Side-chain swaps in a nanobody against a methyltransferase

The target is the probable cobalt-precorrin-6B C(15)-methyltransferase (decarboxylating) of Methanothermobacter thermautotrophicus.

Target sequence: MIPDDEFIKNPSVPGPTAMEVRCLIMCLAEPGKNDVAVDVGCGTGGVTLELAGRVRRVYAIDRNPEAISTTEMNLQRHGLGDNVTLMEGDAPEALCKIPDIDIAVVGGSGGELQEILRIIKDKLKPGGRIIVTAILLETKFEAMECLRDLGFDVNITELNIARGRALDRGTMMVSRNPVALIYTGVSHENKD

Starting nanobody, numbered sequentially along the chain: EVQLVESGGGVVQPGGSLRLSCAASGFSISNAINYWYRQAAGIERELIASISIGGTTNYVDSVKGRFTISRDNSENTMYLQMNSLRAEDTGLYYCASRILGPNGILDSDRYWGQGTLVTVSS

The two are predicted to dock like this:
């Protein structure tokens, strides 16, 4: 895992996704060297960089060209990126241009989550995995409902992370915002 | 045709200043990630500065505080202001760009200028 402070940051671009969250995402995604992955809402590139070191090809999508720039700068800094395609644009349109995928990580949807997940399902190879990250209660509910409606078994895990900060007199625990991971297994309802 | 043309290299004394220019044609510099690289004799080309599509800058530690990358979108030109020059800064300086295509895909290849020589000597 790449430490959070080793990412180039841009005030107009969110992230990186916390190292502990990226660790669990990689555990759930189970990336293989022959996998094709997509990172929707790549931001600073935290998830994109972790995938790039583990899979055959990563498609990184963000509507913000500053996110595309920041992710590229981070890929270059860490000697990654030969297997990464960076795409600026709205996620539904960009997703239509990519090949079939083994792994989808959705970190940002811009209010289009239902359409994004439908397209991802249509492109998902057998044994493919979908992971949605969410902070807002409304997004957690929407992700679970949409994935169930698409026929997936859906799980949710929420991470509550506090990191120690050293002070002169001891260590203070500093909490981060909770992050939920909504993730899938093999579809049960669409086998017929 | 995409072209990048550097200018402004020359001989300068230690502690001096120099401003490099890189004129772009065939694309808009505001729709690209733009870079300056340098190459000392016998060494691989190294990235020293970058400017994002939105104008955010980043530098390697060896030039931070001394060099400033910038661009002028109306002139379609990027710049490198080099202050407090040292003998170690001697080398060929290249500009480069990664262009965001009209299809939304960031081009996997960098376009390069031909280089401009900077010599820092007493």
């Amino acid at each position: 895992m790449i430490p959070d402070d080793e990412f180039i940051k841009n005030p107009s671009v969110p992230g990186p996704t916390a190292m502990e969250v990226r660790c669990l995402i990689m555990c759930l995604a189970e990336p293989g060297k022959n996998d094709v992955a997509v990172d929707v809402g790549c931001g600073t590139g935290g998830v994109t960089l972790e995938l790039a070191g583990r899979v055959r090809r990563v498609y990184a999508i963000d509507r913000n060209p500053e996110a595309i720039s920041t992710t590229e700068m981070n890929l270059q800094r860490h000697g990654l990126g030969d297997n990464v395609t960076l795409m600026e644009g709205d996620a539904p349109e960009a997703l239509c241009k990519i090949p079939d995928i083994d792994i989808a990580v959705v970190g940002g949807s811009g209010g289009e989550l239902q359409e994004i997940l439908r397209i991802i399902k249509d492109k998902l190879k057998p044994g493919g995995r979908i992971i949605v990250t969410a902070i807002l209660l409304e997004t957690k509910f929407e992700a679970m409902e949409c994935l169930r409606d698409l026929g997936f078994d859906v799980n949710i895990t929420e991470l509550n992370i506090a990191r120690g900060r050293a002070l002169d007199r001891g260590t203070m625990m500093v909490s981060r915002n909770p992050v939920a991971l909504i993730y899938t297994g093999v579809s049960h309802e669409n086998k017929d | 045709e995409v072209q990048l043309v550097e200018s402004g290299g020359g001989v300068v004394q230690p502690g001096g200043s120099l401003r490099l220019s890189c004129a772009a044609s065939g694309f808009s510099i505001s729709n690209a990630i733009n870079y300056w690289y340098r190459q000392a004799a016998g060494i691989e080309r190294e990235l020293i500065a970058s400017i994002s599509i939105g104008g955010t800058t980043n530098y390697v530690d060896s030039v931070k505080g001394r060099f400033t990358i910038s661009r002028d979108n109306s002139e379609n030109t990027m710049y490198l202001q080099m202050n407090s020059l040292r003998a170690e800064d001697t080398g060929l300086y290249y500009c480069a760009s990664r262009i965001l295509g009209p299809n939304g895909i960031l081009d996997s290849d960098r376009y390069w200028g031909q280089g401009t020589l900077v010599t820092v000597s007493s």

All structures and binding effects here are computed predictions, so experiments might show something different.

The binder's Ile33 rests against target Ser69 and Glu72, while its Gly54 and Gly104 make backbone hydrogen bonds to target Glu66 and Glu88, respectively. Would I33P, G54Y and G104N together be worth keeping?

Result: No, predicted binding declines sharply. No reliable pose emerges, so contacts cannot show which swap is responsible.

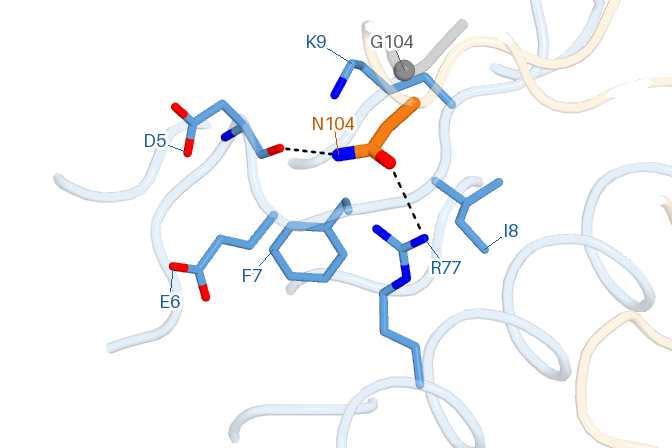
G104N near target Asp5, Lys9 and Arg77, with binders superimposed, the old side chain gray, the new one orange and target residues blue. Dashes in these pictures mark polar contacts in a single prediction; the text goes by what most predictions agree on, which may be fewer bonds.

The binder's Thr56 touches and hydrogen-bonds to target Asn10. If we introduce T56V, does binding go down?

Result: Yes, it drops steeply in the prediction. The nanobody sits differently, with Val56 against target Glu72. Perhaps the starting pose is fragile enough that losing one hydroxyl upsets it.

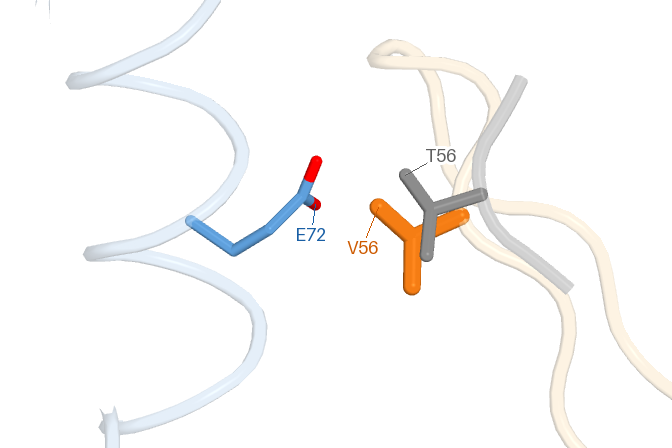
T56V beside target Glu72, with binders superimposed.

The binder's Ile53 lies against target Pro65, its Thr56 meets target Asn10, and its Arg98 forms a salt bridge with target Glu72. Do I53G, T56V and R98K bring a gain in affinity?

Result: No, they greatly reduce predicted affinity. Lys98 keeps the bridge, but Val56 cannot make threonine's hydrogen bond and Gly53 only grazes the target. Either loss could contribute.

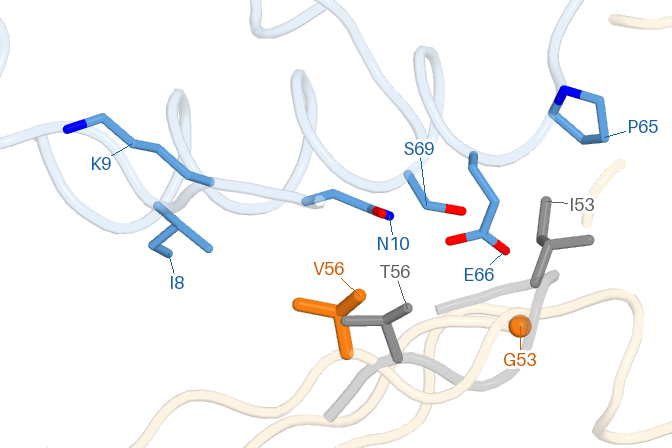
T56V and I53G near target Asn10, Pro65, Glu66 and Ser69.

The binder's Gly104 bonds backbone to backbone with target Glu88. How does G104N alone change affinity?

Result: The prediction is that it lowers it. The pose shifts, and Asn104 bonds instead to target Asp5, Lys9 and Arg77. The original loop shape may depend on glycine's backbone freedom.

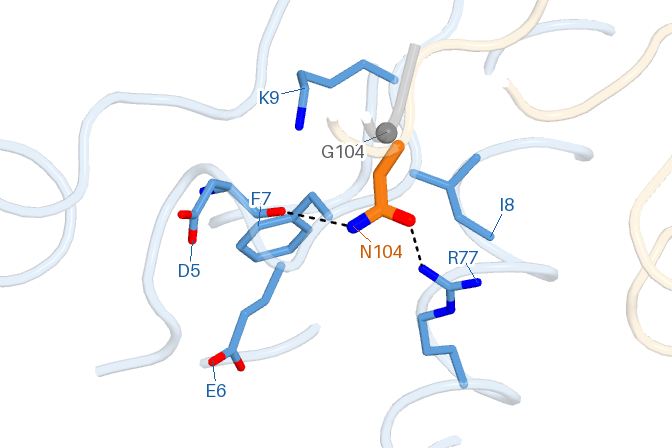
G104N near target Asp5, Lys9 and Arg77, with binders superimposed.

The binder's Asn58 touches target Ile8, its Asn103 backbone bonds to target Lys97, and its Ser108 has no lasting partner. Would N58D, N103D and S108R be worth adopting?

Result: Yes, predicted binding improves greatly, and this candidate becomes the parent sequence for further swaps. Asp58 and Asp103 keep the old contacts, and Asp58 adds a salt bridge to target Arg77. That bridge may outweigh Arg108 sitting near the similarly charged target Arg57, though no swap is tested separately.

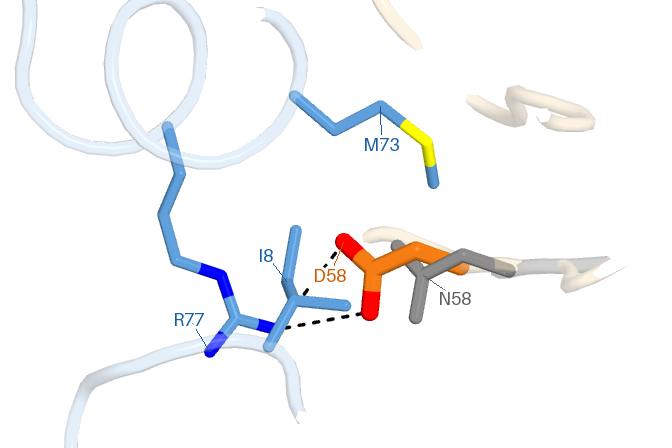
N58D among target Ile8, Met73 and Arg77.

The binder's Ser52 hydrogen-bonds to target Glu66, its Gly55 brushes that residue, and its Thr56 holds target Asn10. If we introduce S52H, G55Q and T56K, does binding go down?

Result: Yes, it is predicted to drop heavily. His52 moves to target Ser69, Thr70 and Met73, Gln55 finds no regular partner, and Lys56 bonds to the backbone of target Lys9. The larger side chains may fit this loop's site poorly.

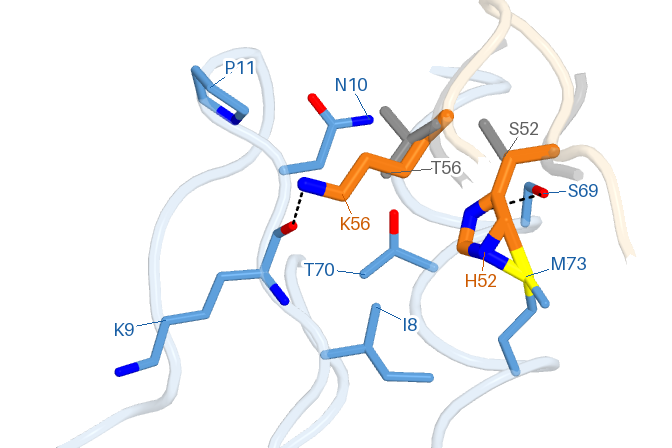
S52H and T56K near target Lys9, Asn10, Ser69 and Met73.

The binder's Tyr35 hydrogen-bonds to target Glu72. Is Y35I a gain-of-affinity swap?

Result: No, it slightly reduces predicted affinity. Ile35 makes no consistent contact. The cost may be small because the binder's Arg98 and Leu106 still engage that glutamate.

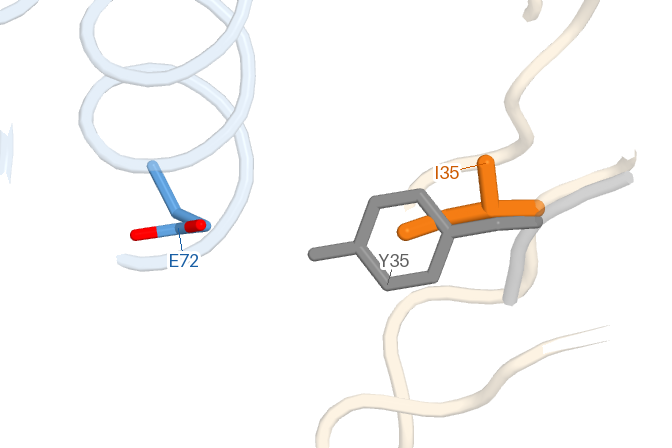
Y35I beside target Glu72.

The binder's Ile53 covers target Pro65, its Thr56 meets target Asn10, and its Leu106 nestles among target Ile68, Glu72 and Leu86. How do I53Q, T56Y and L106K change affinity?

Result: They are expected to lower it substantially. Gln53 and Tyr56 find new hydrogen bonds, but Lys106 retains only its backbone bond to target Leu86. Lost nonpolar packing at binder positions 53 and 106 is a plausible cause.

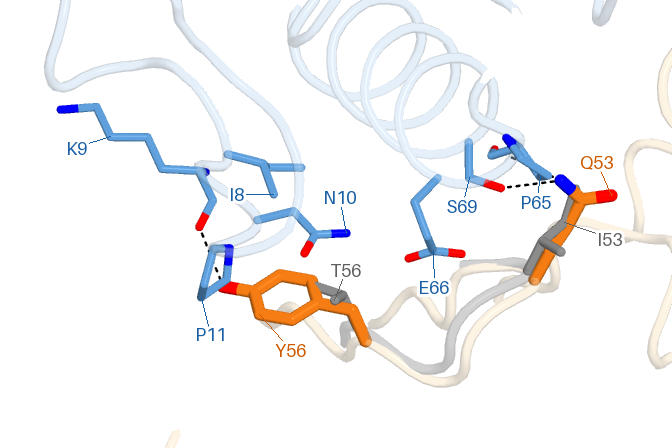
T56Y and I53Q near target Lys9, Asn10, Pro65 and Ser69.

The binder's Ile33 sits against target Ser69, Glu72 and Met73. Would I33H be worth keeping?

Result: No, predicted binding declines severely. As with the candidate carrying proline here, no dependable pose appears. This stretch of target helix may need a compact, branched, nonpolar partner.

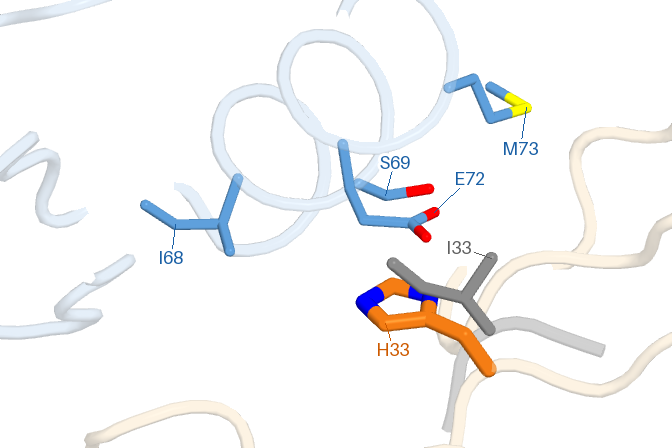
I33H near target Ile68, Ser69, Glu72 and Met73.

The binder's Asn31 has no persistent contact with the target. If we introduce N31R, does binding go down?

Result: No, it goes up in the prediction, and the swap joins the parent sequence. Arg31 forms a salt bridge with target Glu88. Its reach and charge apparently outweigh losses elsewhere, including the links from binder Tyr35 and Arg110 to target Glu72.

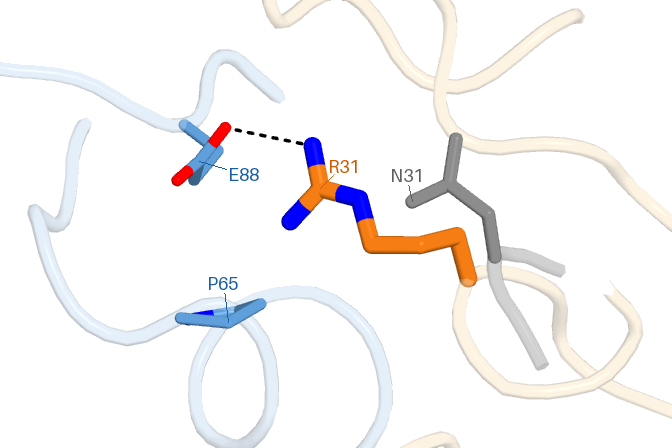
N31R near target Pro65 and Glu88.

The binder's Asn34 also lacks a regular target partner. Is N34M a gain-of-affinity swap?

Result: Yes, predicted affinity improves, and the swap is carried forward. Met34 does not engage the target either, so the contacts leave this gain unexplained.

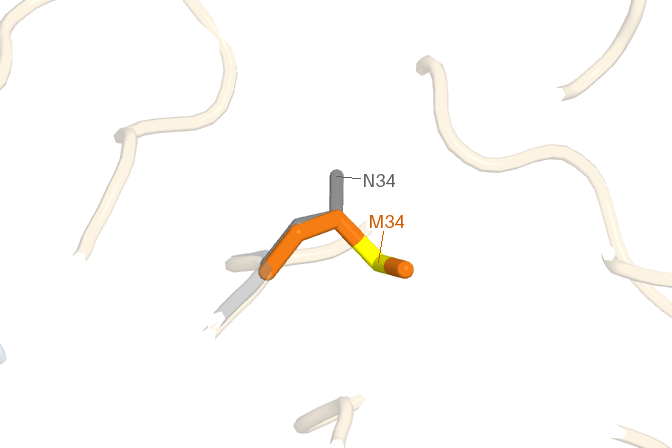
N34M, with no target residue close enough to draw.

The backbone of binder Gly54 bonds to target Glu66. How does G54K change affinity?

Result: Predicted affinity stays about level, so the parent sequence stands. Lys54 keeps the bond and leans on Glu66, while binder Thr56 loses its hydrogen bond to target Asn10. There seems to be room for a side chain here, with little reward.

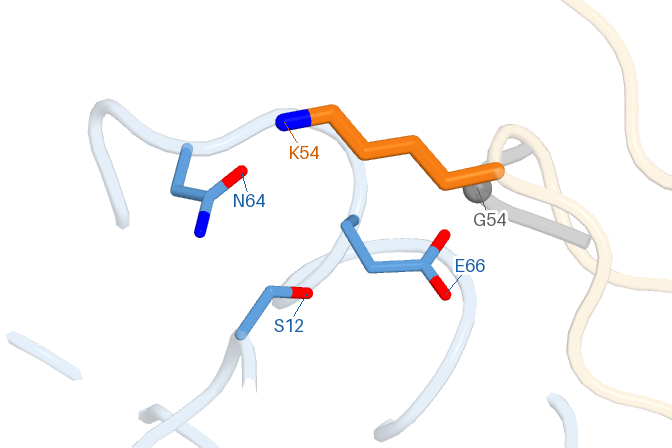
G54K near target Ser12, Asn64 and Glu66.

The binder's Thr56 now bonds to target Asn10 and Glu66, its Arg98 pairs with target Glu72, and its Arg110 bonds to target Gln76. Would T56V, R98K and R110A be worth adopting?

Result: Not especially; predicted binding barely changes. Val56 still touches Asn10 and Lys98 preserves the salt bridge. Ala110 lets go of Gln76, but binder Tyr35 and Tyr37 bond to it, possibly compensating.

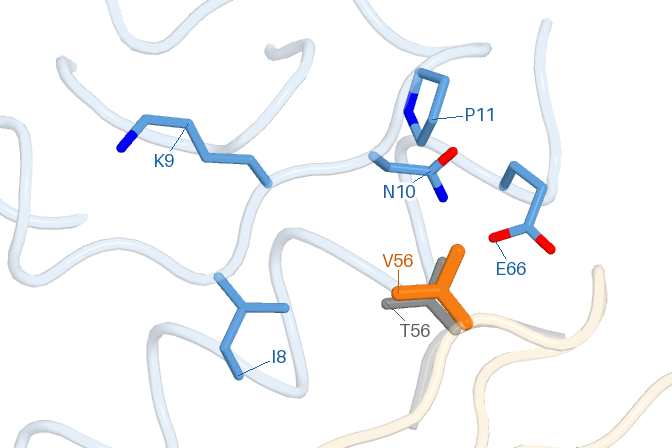
T56V near target Asn10 and Glu66.

The binder's Thr56 holds target Asn10 and Glu66, its Thr57 skims target Met73, and its Ile105 lightly meets target Thr85 through Met87. If we introduce T56M, T57W and I105M, does binding go down?

Result: No, it holds steady in the prediction, and the parent sequence stays. Met56 rests on target Asn10 and Pro11, Met105 rests on target Thr85 and Met87, and Trp57 remains peripheral. Added packing may simply balance threonine's lost bonds.

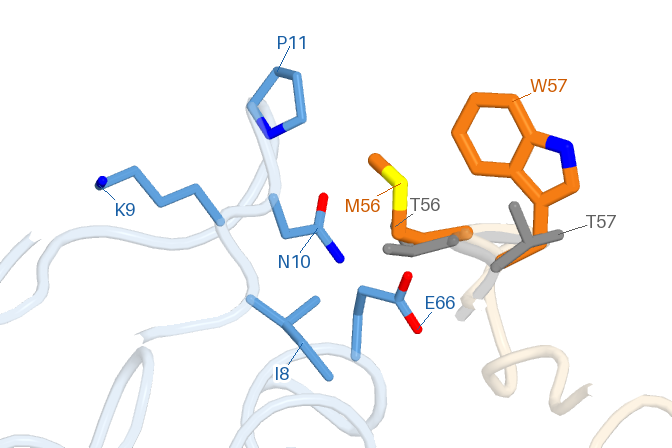
T56M and T57W near target Asn10, Pro11 and Glu66.

The binder's Arg110 hydrogen-bonds to target Gln76. Is R110K a gain-of-affinity swap?

Result: No, predicted affinity is essentially unchanged, and arginine stays. Lys110 bonds to the same residue, suggesting that either donor serves.

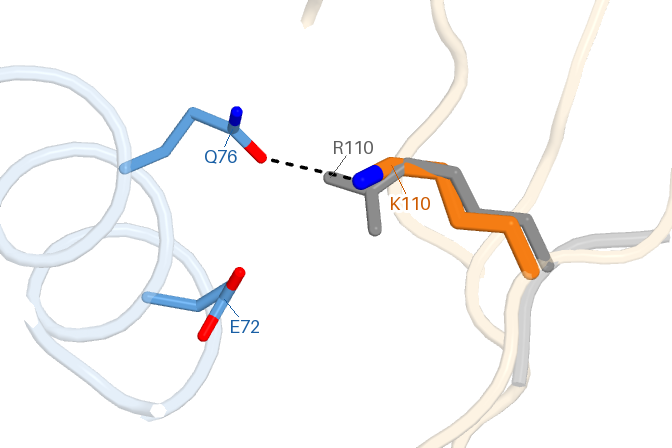
R110K near target Glu72 and Gln76.

The binder's Ser28 has no settled contact, its Thr56 bonds to target Asn10 and Glu66, and its Arg98 pairs with target Glu72. How do S28T, T56I and R98K change affinity?

Result: They leave predicted affinity much the same and are not kept. Thr28 stays unengaged, Ile56 touches Asn10 and Lys98 maintains the bridge. Preserving the packing and charge appears sufficient.

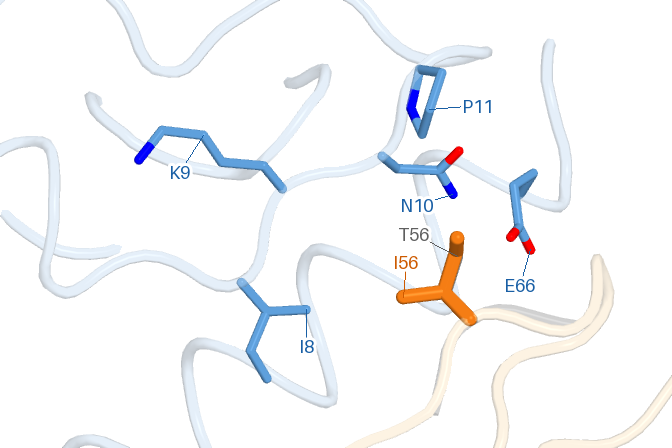
T56I near target Asn10 and Glu66.

The binder's Leu100 lies against target Pro65 and Glu88. Would L100K be worth keeping?

Result: No, predicted binding declines sharply. Lys100 gains a salt bridge to Glu88, but binder Arg31 loses its own, and neither Lys100 nor binder Ile53 now covers Pro65. The new charge seems to displace an existing pair while sacrificing nonpolar contact.

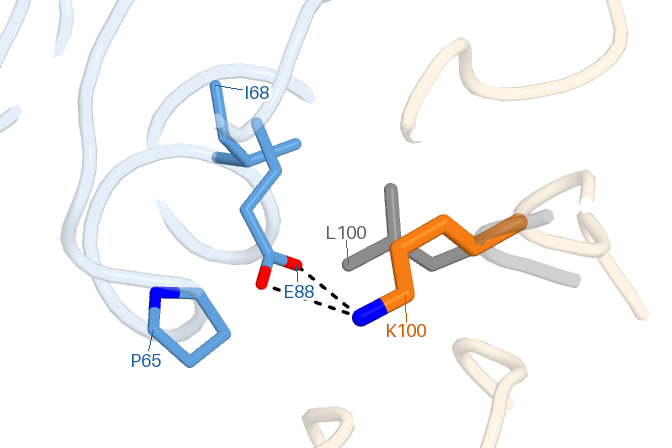
L100K near target Pro65, Ile68 and Glu88.

The binder's Thr56 bonds to target Asn10 and Glu66. If we introduce T56V alone into the present parent sequence, does binding go down?

Result: No, predicted binding holds steady, and threonine stays. Val56 still touches Asn10, and hydrogen bonds appear elsewhere, to target Gln76, Arg77 and Thr85. The same swap displaces the starting nanobody, so the intervening changes may have made the pose less dependent on this hydroxyl.

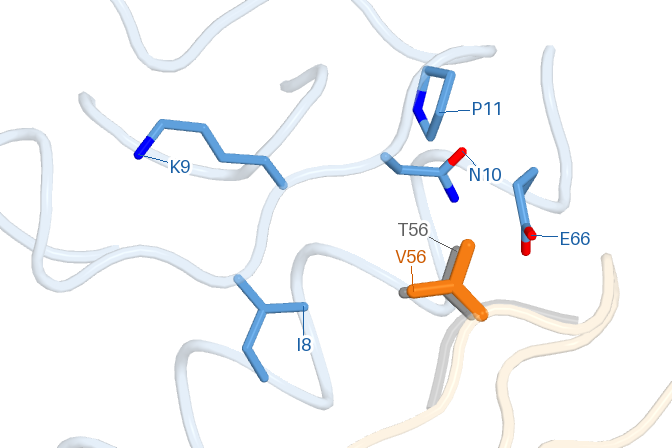
T56V near target Asn10, Pro11 and Glu66.

The best candidate overall carries N31R, N34M, N58D, N103D and S108R. It is predicted to bind far better than the start, with a confidently modelled interface.

Its sequence: EVQLVESGGGVVQPGGSLRLSCAASGFSISRAIMYWYRQAAGIERELIASISIGGTTDYVDSVKGRFTISRDNSENTMYLQMNSLRAEDTGLYYCASRILGPDGILDRDRYWGQGTLVTVSS

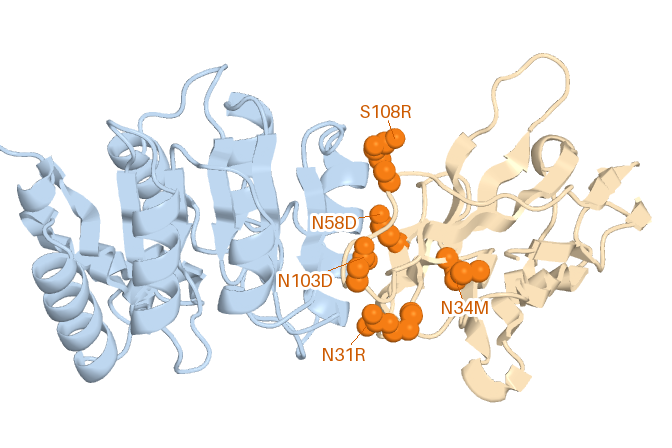
The whole final complex, with the target pale blue, the binder pale orange and side chains that differ from the start as orange spheres.

For this target, the predictions favor branched nonpolar side chains at binder positions 33, 53, 100 and 106, against the target helix from Pro65 to Met73 and the neighboring strand. Around them they favor complementary charges: binder Arg31 for target Glu88, arginine or lysine at 98 for target Glu72, and probably Asp58 for target Arg77. They also favor keeping the binder's Gly104 and Leu106 backbone bonds to the target strand, its small polar Ser52 and, for unclear reasons, its Met34.

Binder positions 54 and 110 allow some variation, and 56 accepts nonpolar replacements in the improved background. The predictions argue against histidine at 33, asparagine at 104 and lysine at 100. More broadly, they disfavor trading nonpolar contacts for polar ones, even when a new salt bridge is on offer.